Biochemist: The target is a bacterial DUF4406 domain-containing protein, with this sequence: MNRVALKNLETLKRDGRWYLAGPMSGYPDFNRPAFHEAAARLRAQGLIVVNPAEIRGDEDCEWDDWMRAALHCLLGCHAVVFLPGWEFSRGAQLEYMVATGLEMPVFEYRDGEITPLVVQTARRSGGIR

The starting design is a 64-residue minibinder: PIVTRAEAREAFKQAVKRVIEETEKLSGGDDERVFRRELDRLISLFNAYLARFDAGETKVDVNF

Predicted complex (target, then binder):
């Protein structure tokens, strides 16, 4: 079970790189507006945000090319923030599994705010749906 | 190798990096299937190793 202590969260917000994860396939413009909006809001709060929608400029990337770049960026970060809808995105689900396996702190984003995600591992059947 | 949980996490991280690098060099759309398969395999293996650490083992023979 991953927990973020209060002083660890303060340090993480000040010094850590925060990766944004979320659904892209099947959304208009690959959901870039949502990624860019979240990045802007979190950066205004002082977070160092790694937004994969900014790093990748190729609009015609194949899914696997996108996923490779995304995972490379995630592996260089200290925490992950999941945008709404991530639960139904295969790409975001893979990022979740990698991040939680590495015991990286994981958060969900809503309207400018982040809250810790309760980690539901494959070891527990509660995350089936 | 027989490793601690922290060492297993680092090994998993390096294994993911290898899949990224190796499938990038192959390039092309057909490599999506290879990339997905290898990543799923690594994740499944690591979860199995983590379950052993969660059960109390301090070192596990980890091979990715």
């Amino acid at each position: 079970m991953n927990r973020v202590a209060l002083k660890n969260l303060e340090t993480l917000k000040r010094d850590g790189r925060w990766y944004l994860a979320g659904p892209m396939s099947g959304y208009p413009d690959f959901n870039r507006p949502a990624f860019h909006e979240a990045a802007a809001r979190l950066r205004a709060q002082g977070l160092i945000v790694v937004n994969p929608a900014e790093i990748r400029g190729d609009e015609d990337c194949e899914w696997d090319d996108w996923m490779r770049a995304a995972l490379h960026c995630l592996l260089g970060c200290h925490a992950v923030v999941f945008l709404p809808g991530w639960e139904f995105s295969r790409g975001a689900q893979l990022e979740y599994m990698v991040a939680t396996g590495l015991e990286m702190p994981v958060f969900e984003y809503r309207d400018g705010e982040i809250t810790p995600l309760v980690v539901q591992t494959a070891r527990r059947s509660g995350g089936i749906r | 190798p027989i490793v601690t949980r922290a060492e297993a996490r680092e090994a998993f991280k390096q294994a993911v990096k290898r899949v990224i690098e190796e499938t990038e060099k192959l390039s092309g759309g057909d490599d999506e299937r290879v990339f997905r398969r290898e990543l799923d395999r690594l994740i499944s293996l690591f979860n199995a190793y983590l379950a052993r650490f969660d059960a109390g083992e301090t070192k596990v023979d980890v091979n990715f």

What is the site like?

Structural biologist: It is mostly helical. The target's W63, M67, L71, L75, L94, M97, V98 and L102 form a hydrophobic surface, accompanied by its charged D64, D65, R68, R90, E103 and R123. Two binder helices lie against it. Every structure and binding effect discussed here is a computational prediction, not a measurement.

Biochemist: Is binding preserved, improved or reduced after the binder mutations F12L and K13G?

Structural biologist: Greatly reduced, the prediction says. In the first helix, F12 rests on target V98 and L102, and K13 on target L75. The variant has no reliable placement. Both side chains shrink and glycine can loosen a helix, so either mutation could be responsible.

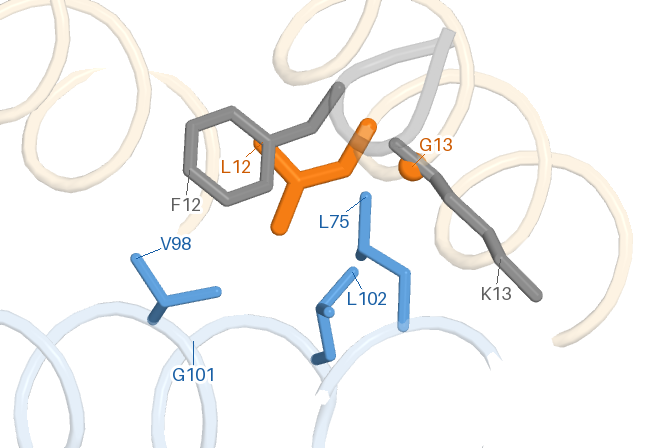
F12L and K13G, with old side chains gray, new ones orange, and target L75, V98, G101 and L102 blue. Here and below, any dashes link polar atoms that lie close in one sampled model; some don't hold up in repeat predictions, and the text doesn't count them.

Biochemist: Any binding penalty from R9E with F12E?

Structural biologist: Yes, a large predicted penalty, with no convincing complex. Binder R9 forms a salt bridge with target E103, which glutamate would probably repel. F12E also brings a charge to a hydrophobic patch.

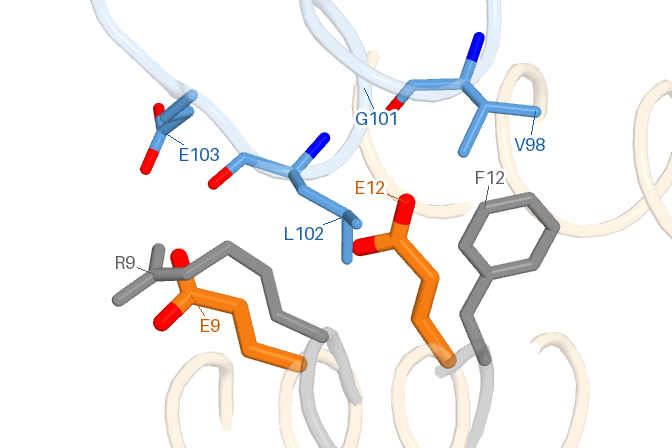
R9E and F12E laid onto the earlier pose, near target V98, L102 and E103.

Biochemist: Is L39P with I43V better, worse or the same as the running best?

Structural biologist: Far worse, as modelled, and its placement is uncertain. In the second helix, L39 meets target L71 and L94, while I43 meets target M97 and V98. Proline likely distorts the helix, and valine has less reach.

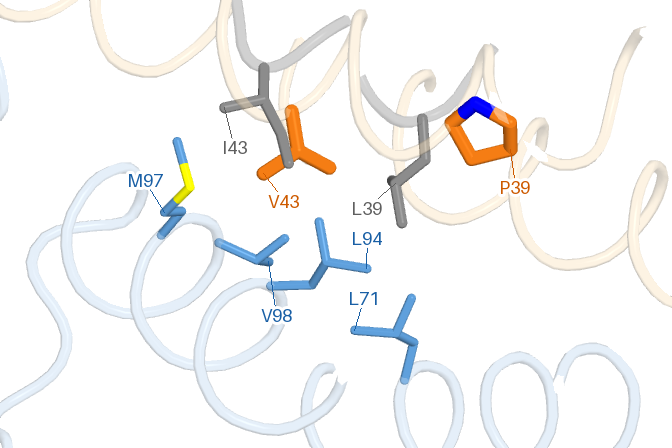
L39P and I43V laid onto the earlier pose, near target L71, L94, M97 and V98.

Biochemist: Do F35W and L39Y preserve, improve or reduce binding?

Structural biologist: They sharply reduce predicted binding. Binder F35 nestles among target W63, D64, M67 and R68, one helical turn from binder L39. No clear docking remains, perhaps because the bulkier pair crowds the interface.

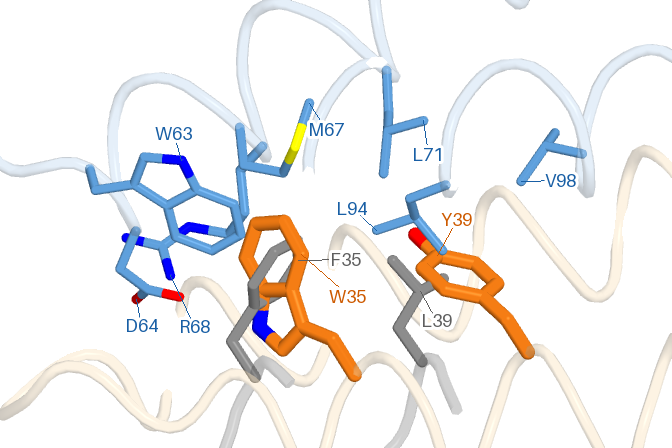
F35W and L39Y near target W63, M67, R68, L71 and L94.

Biochemist: Any penalty from R9Y alone?

Structural biologist: Yes, a heavy one is predicted. Arginine lies against target L102 while pairing with target E103. Tyrosine lacks the charge, which may be why the variant finds no dependable position.

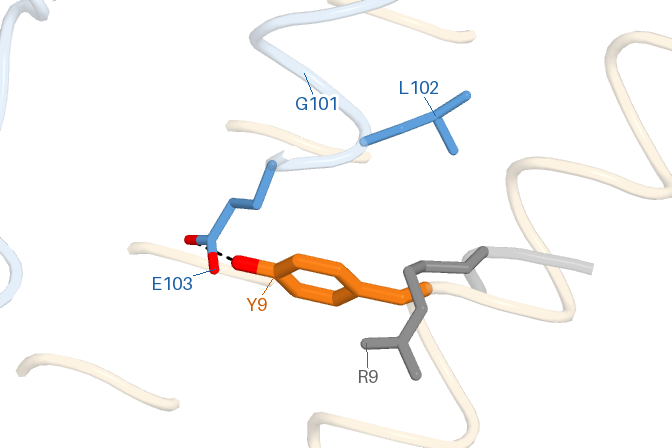
R9Y beside target G101, L102 and E103.

Biochemist: How does I20V with F35E compare with the running best?

Structural biologist: It is computed to be far worse, with no trustworthy pose. Binder I20 touches target R68 and L71, and valine trims it. F35E swaps an aromatic ring for an acid near target D64. Both could hurt, and the starting design remains the running best.

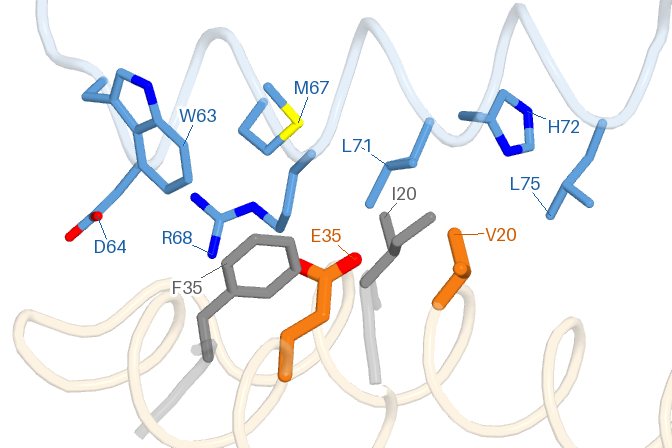
I20V and F35E near target W63, D64, M67, R68 and L71.

Biochemist: Is binding preserved, improved or reduced following D31R?

Structural biologist: Greatly improved, by prediction. In the second helix, aspartate only grazes target D64, whereas arginine forms salt bridges with target D64 and D65. Complementing those acids apparently outweighs having the target's positive R68 nearby. This becomes the running best.

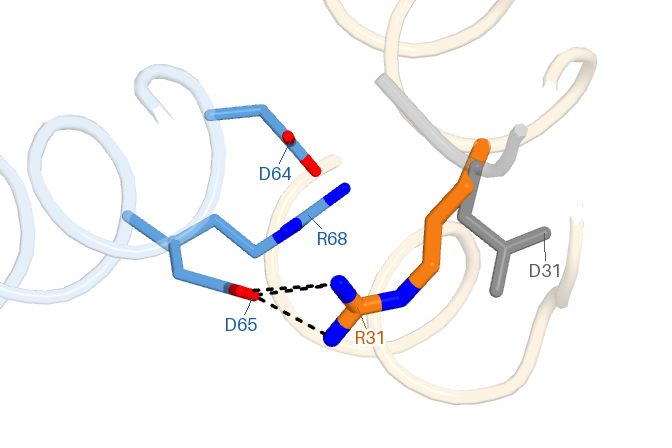
D31R beside target D64, D65 and R68.

Biochemist: Any penalty from R9E with K17L?

Structural biologist: Yes, a severe computed penalty, and the binder cannot be placed reliably. K17 had leaned on target L75, and R9 had paired with target E103. Charge reversal is a plausible cause, though this trial doesn't separate the mutations.

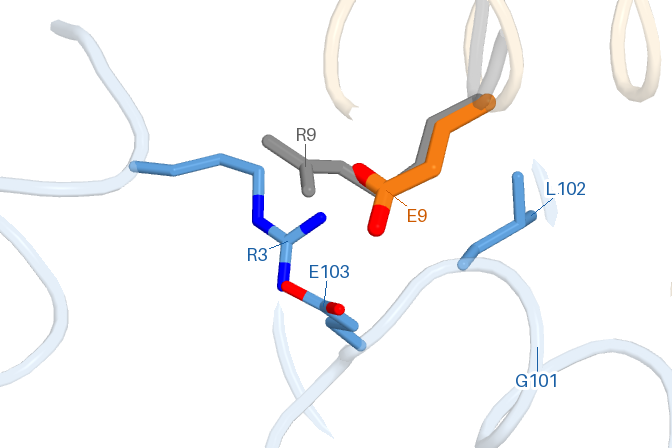
R9E laid onto the earlier pose, near target R3, G101, L102 and E103.

Biochemist: Is I20R with A51T better, worse or the same?

Structural biologist: Far worse in the prediction, and the binder sits differently. Position 20 leaves target R68 and L71 for a salt bridge with target E103 and a hydrogen bond to target L102's backbone. Position 51, previously without a steady partner, hydrogen-bonds to target R90. These contacts seem a poor substitute for the original fit.

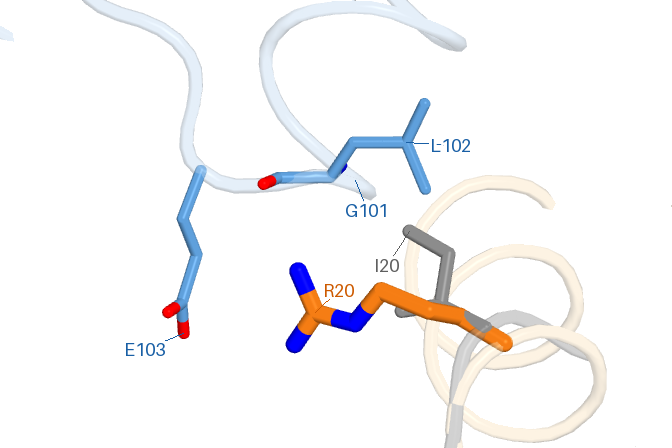
I20R near target G101, L102 and E103, with the old binder laid onto the new pose.

Biochemist: Does E24S preserve, improve or reduce binding?

Structural biologist: It reduces predicted binding. At this first-helix position, glutamate and serine both merely brush target R68, so the contacts don't explain the loss.

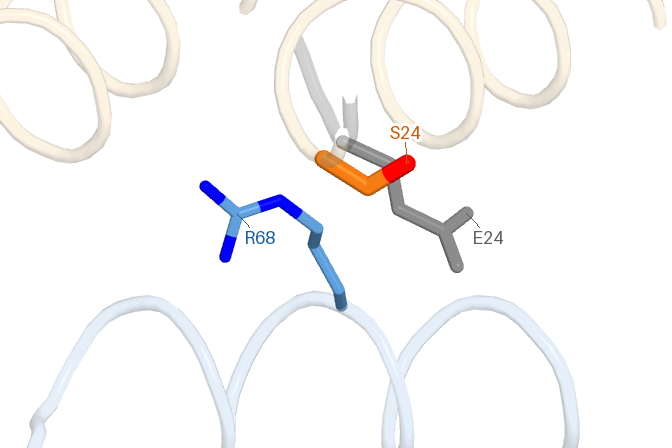
E24S beside target R68.

Biochemist: Any penalty from R31G?

Structural biologist: Yes, a penalty is expected. The salt bridges to target D64 and D65 vanish. Binder E24 settles against target R68 and binder F35 against target L71, but that apparently doesn't compensate. R31 stays.

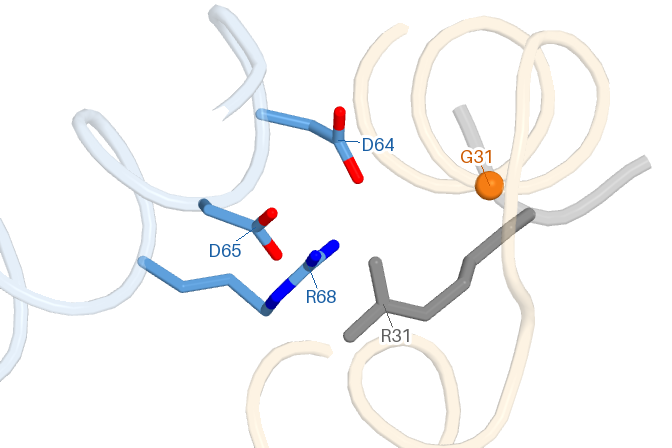
R31G beside target D64, D65 and R68.

Biochemist: Is R36F better, worse or the same as the running best?

Structural biologist: About the same, as modelled, so it isn't kept. This second-helix arginine touches target W63 but sits near the target's like-charged R90. Phenylalanine reaches target W63, D64, M67 and L94, yet binder E32 and F35 lose contact with that tryptophan, possibly cancelling the gain.

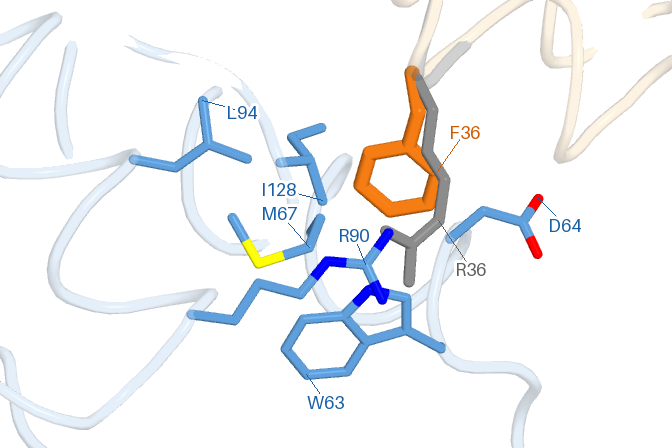
R36F among target W63, D64, M67, R90 and L94.

Biochemist: Is binding preserved, improved or reduced with K17L and D40M?

Structural biologist: Improved, the prediction says, and both carry forward. Binder L17 keeps the contact with target L75. In the second helix, D40 hardly reaches target L94, while M40 lies against target L94 and M97. Binder R36 loses target W63. Nonpolar side chains probably suit both patches, but neither mutation can take sole credit.

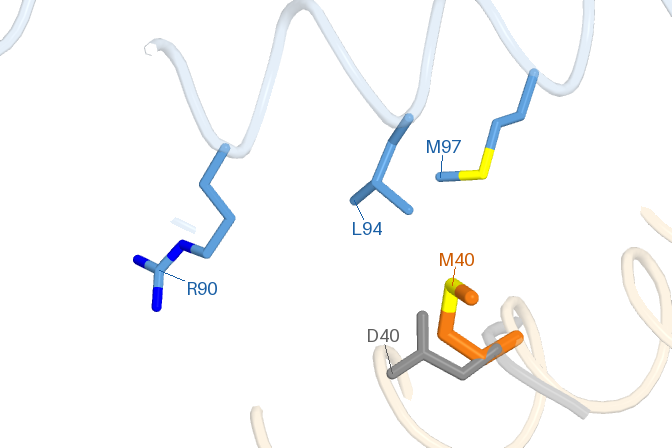
D40M near target R90, L94 and M97.

Biochemist: Any penalty from R9Y in this background?

Structural biologist: Yes, again a large predicted one. Tyrosine hydrogen-bonds to target E103 but gives up the salt bridge and the packing against target L102. Elsewhere, binder F12, F35 and L50 lose target V98, D64 and G101 respectively, despite gains around target R68 and L71. A neutral hydrogen bond seems unable to replace arginine's contribution.

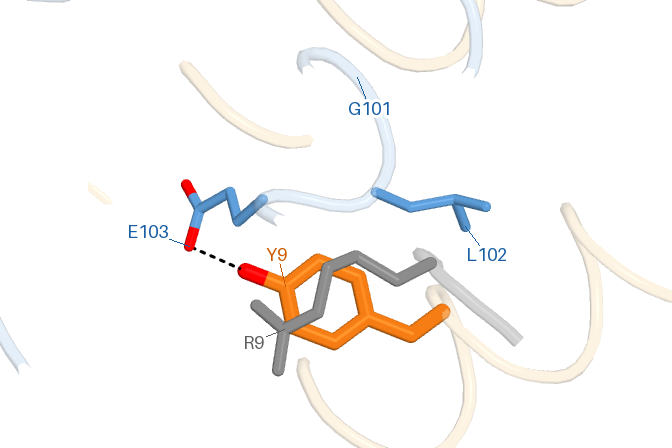
R9Y near target G101, L102 and E103.

Biochemist: Is R36L with F46Q better, worse or the same?

Structural biologist: Better, as computed, making it the running best. Binder L36 rests on target W63, removing a positive charge beside target R90. Further along that helix, Q46 keeps phenylalanine's contact with target G101 and adds a hydrogen bond to its backbone. Either could help, and neighbouring contacts also shift, with binder F35 taking over target L71 from binder L39.

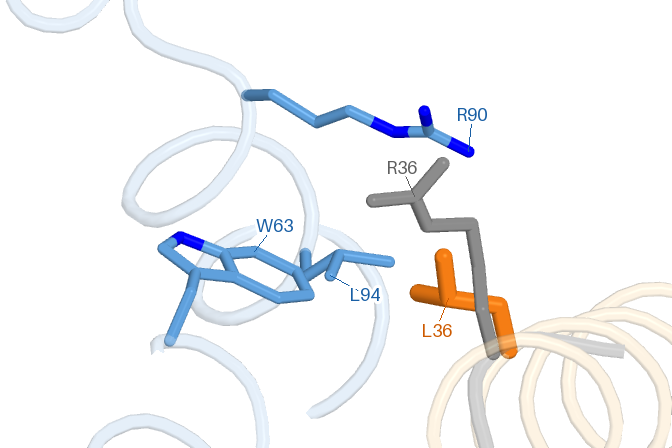
R36L near target W63, R90 and L94.

Biochemist: Does L36I preserve, improve or reduce binding?

Structural biologist: Predicted binding is roughly preserved. Both isomers touch target W63, suggesting that branching matters little here. Binder L36 stays.

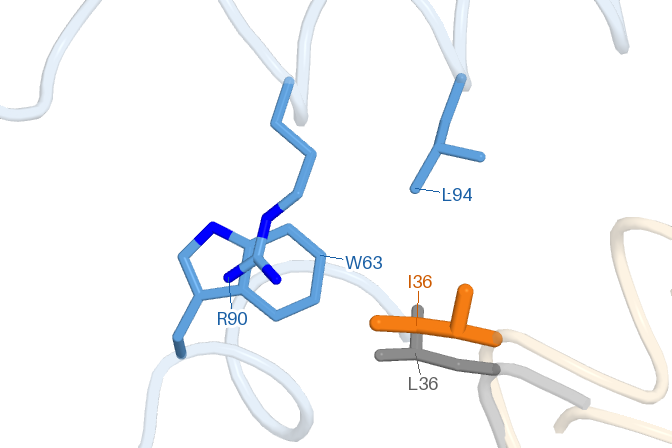
L36I near target W63, R90 and L94.

Biochemist: Any penalty from E24S with A48Y?

Structural biologist: Essentially none is predicted, and no bonus either, so neither is kept. Serine loosens the contact E24 now makes with target R68, position 48 has no lasting partner either way, and binder L36 gains target L94. Why E24S is tolerated here but costly earlier is unclear, since both the background and A48Y differ.

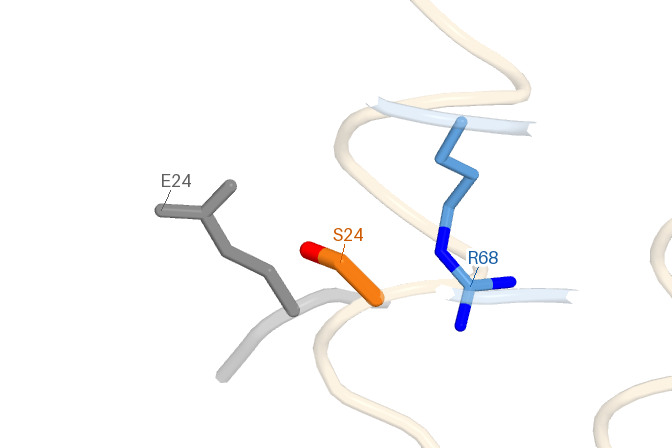
E24S next to target R68.

Biochemist: Which design is best overall?

Structural biologist: The one carrying K17L, D31R, R36L, D40M and F46Q, predicted to bind far better than the start: PIVTRAEAREAFKQAVLRVIEETEKLSGGDRERVFLRELMRLISLQNAYLARFDAGETKVDVNF

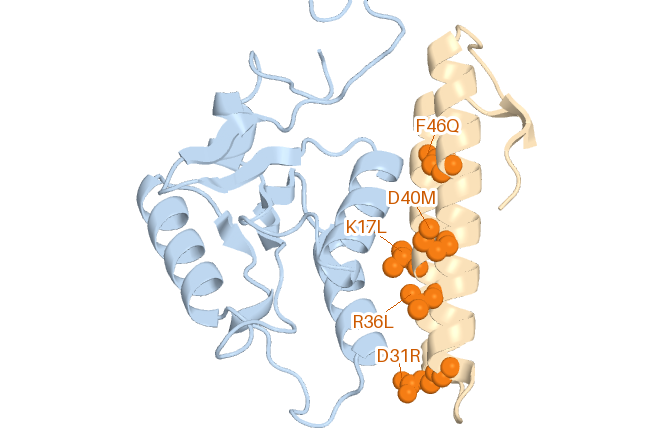
The final complex, with the target pale blue, the binder pale orange and side chains differing from the start as orange spheres.

Biochemist: What does this target want from a binder?

Structural biologist: The predictions favor a hydrophobic face flanked by arginines: binder R9 against target E103, and binder R31 against target D64 and D65. Single mutations support both. Between them, binder F12, I20, F35, L39 and I43 cover the target's nonpolar surface, though their importance is inferred from contacts and paired mutations.

Also on paired evidence, the predictions favor binder L17 and M40 against target L75 and M97, and an aliphatic residue at binder position 36 against target W63, with Q46 reaching the target's G101 backbone. They disfavor removing either flanking arginine, and variants that put charges into the hydrophobic core, shrink or overfill it, or place proline or glycine within the contacting helices.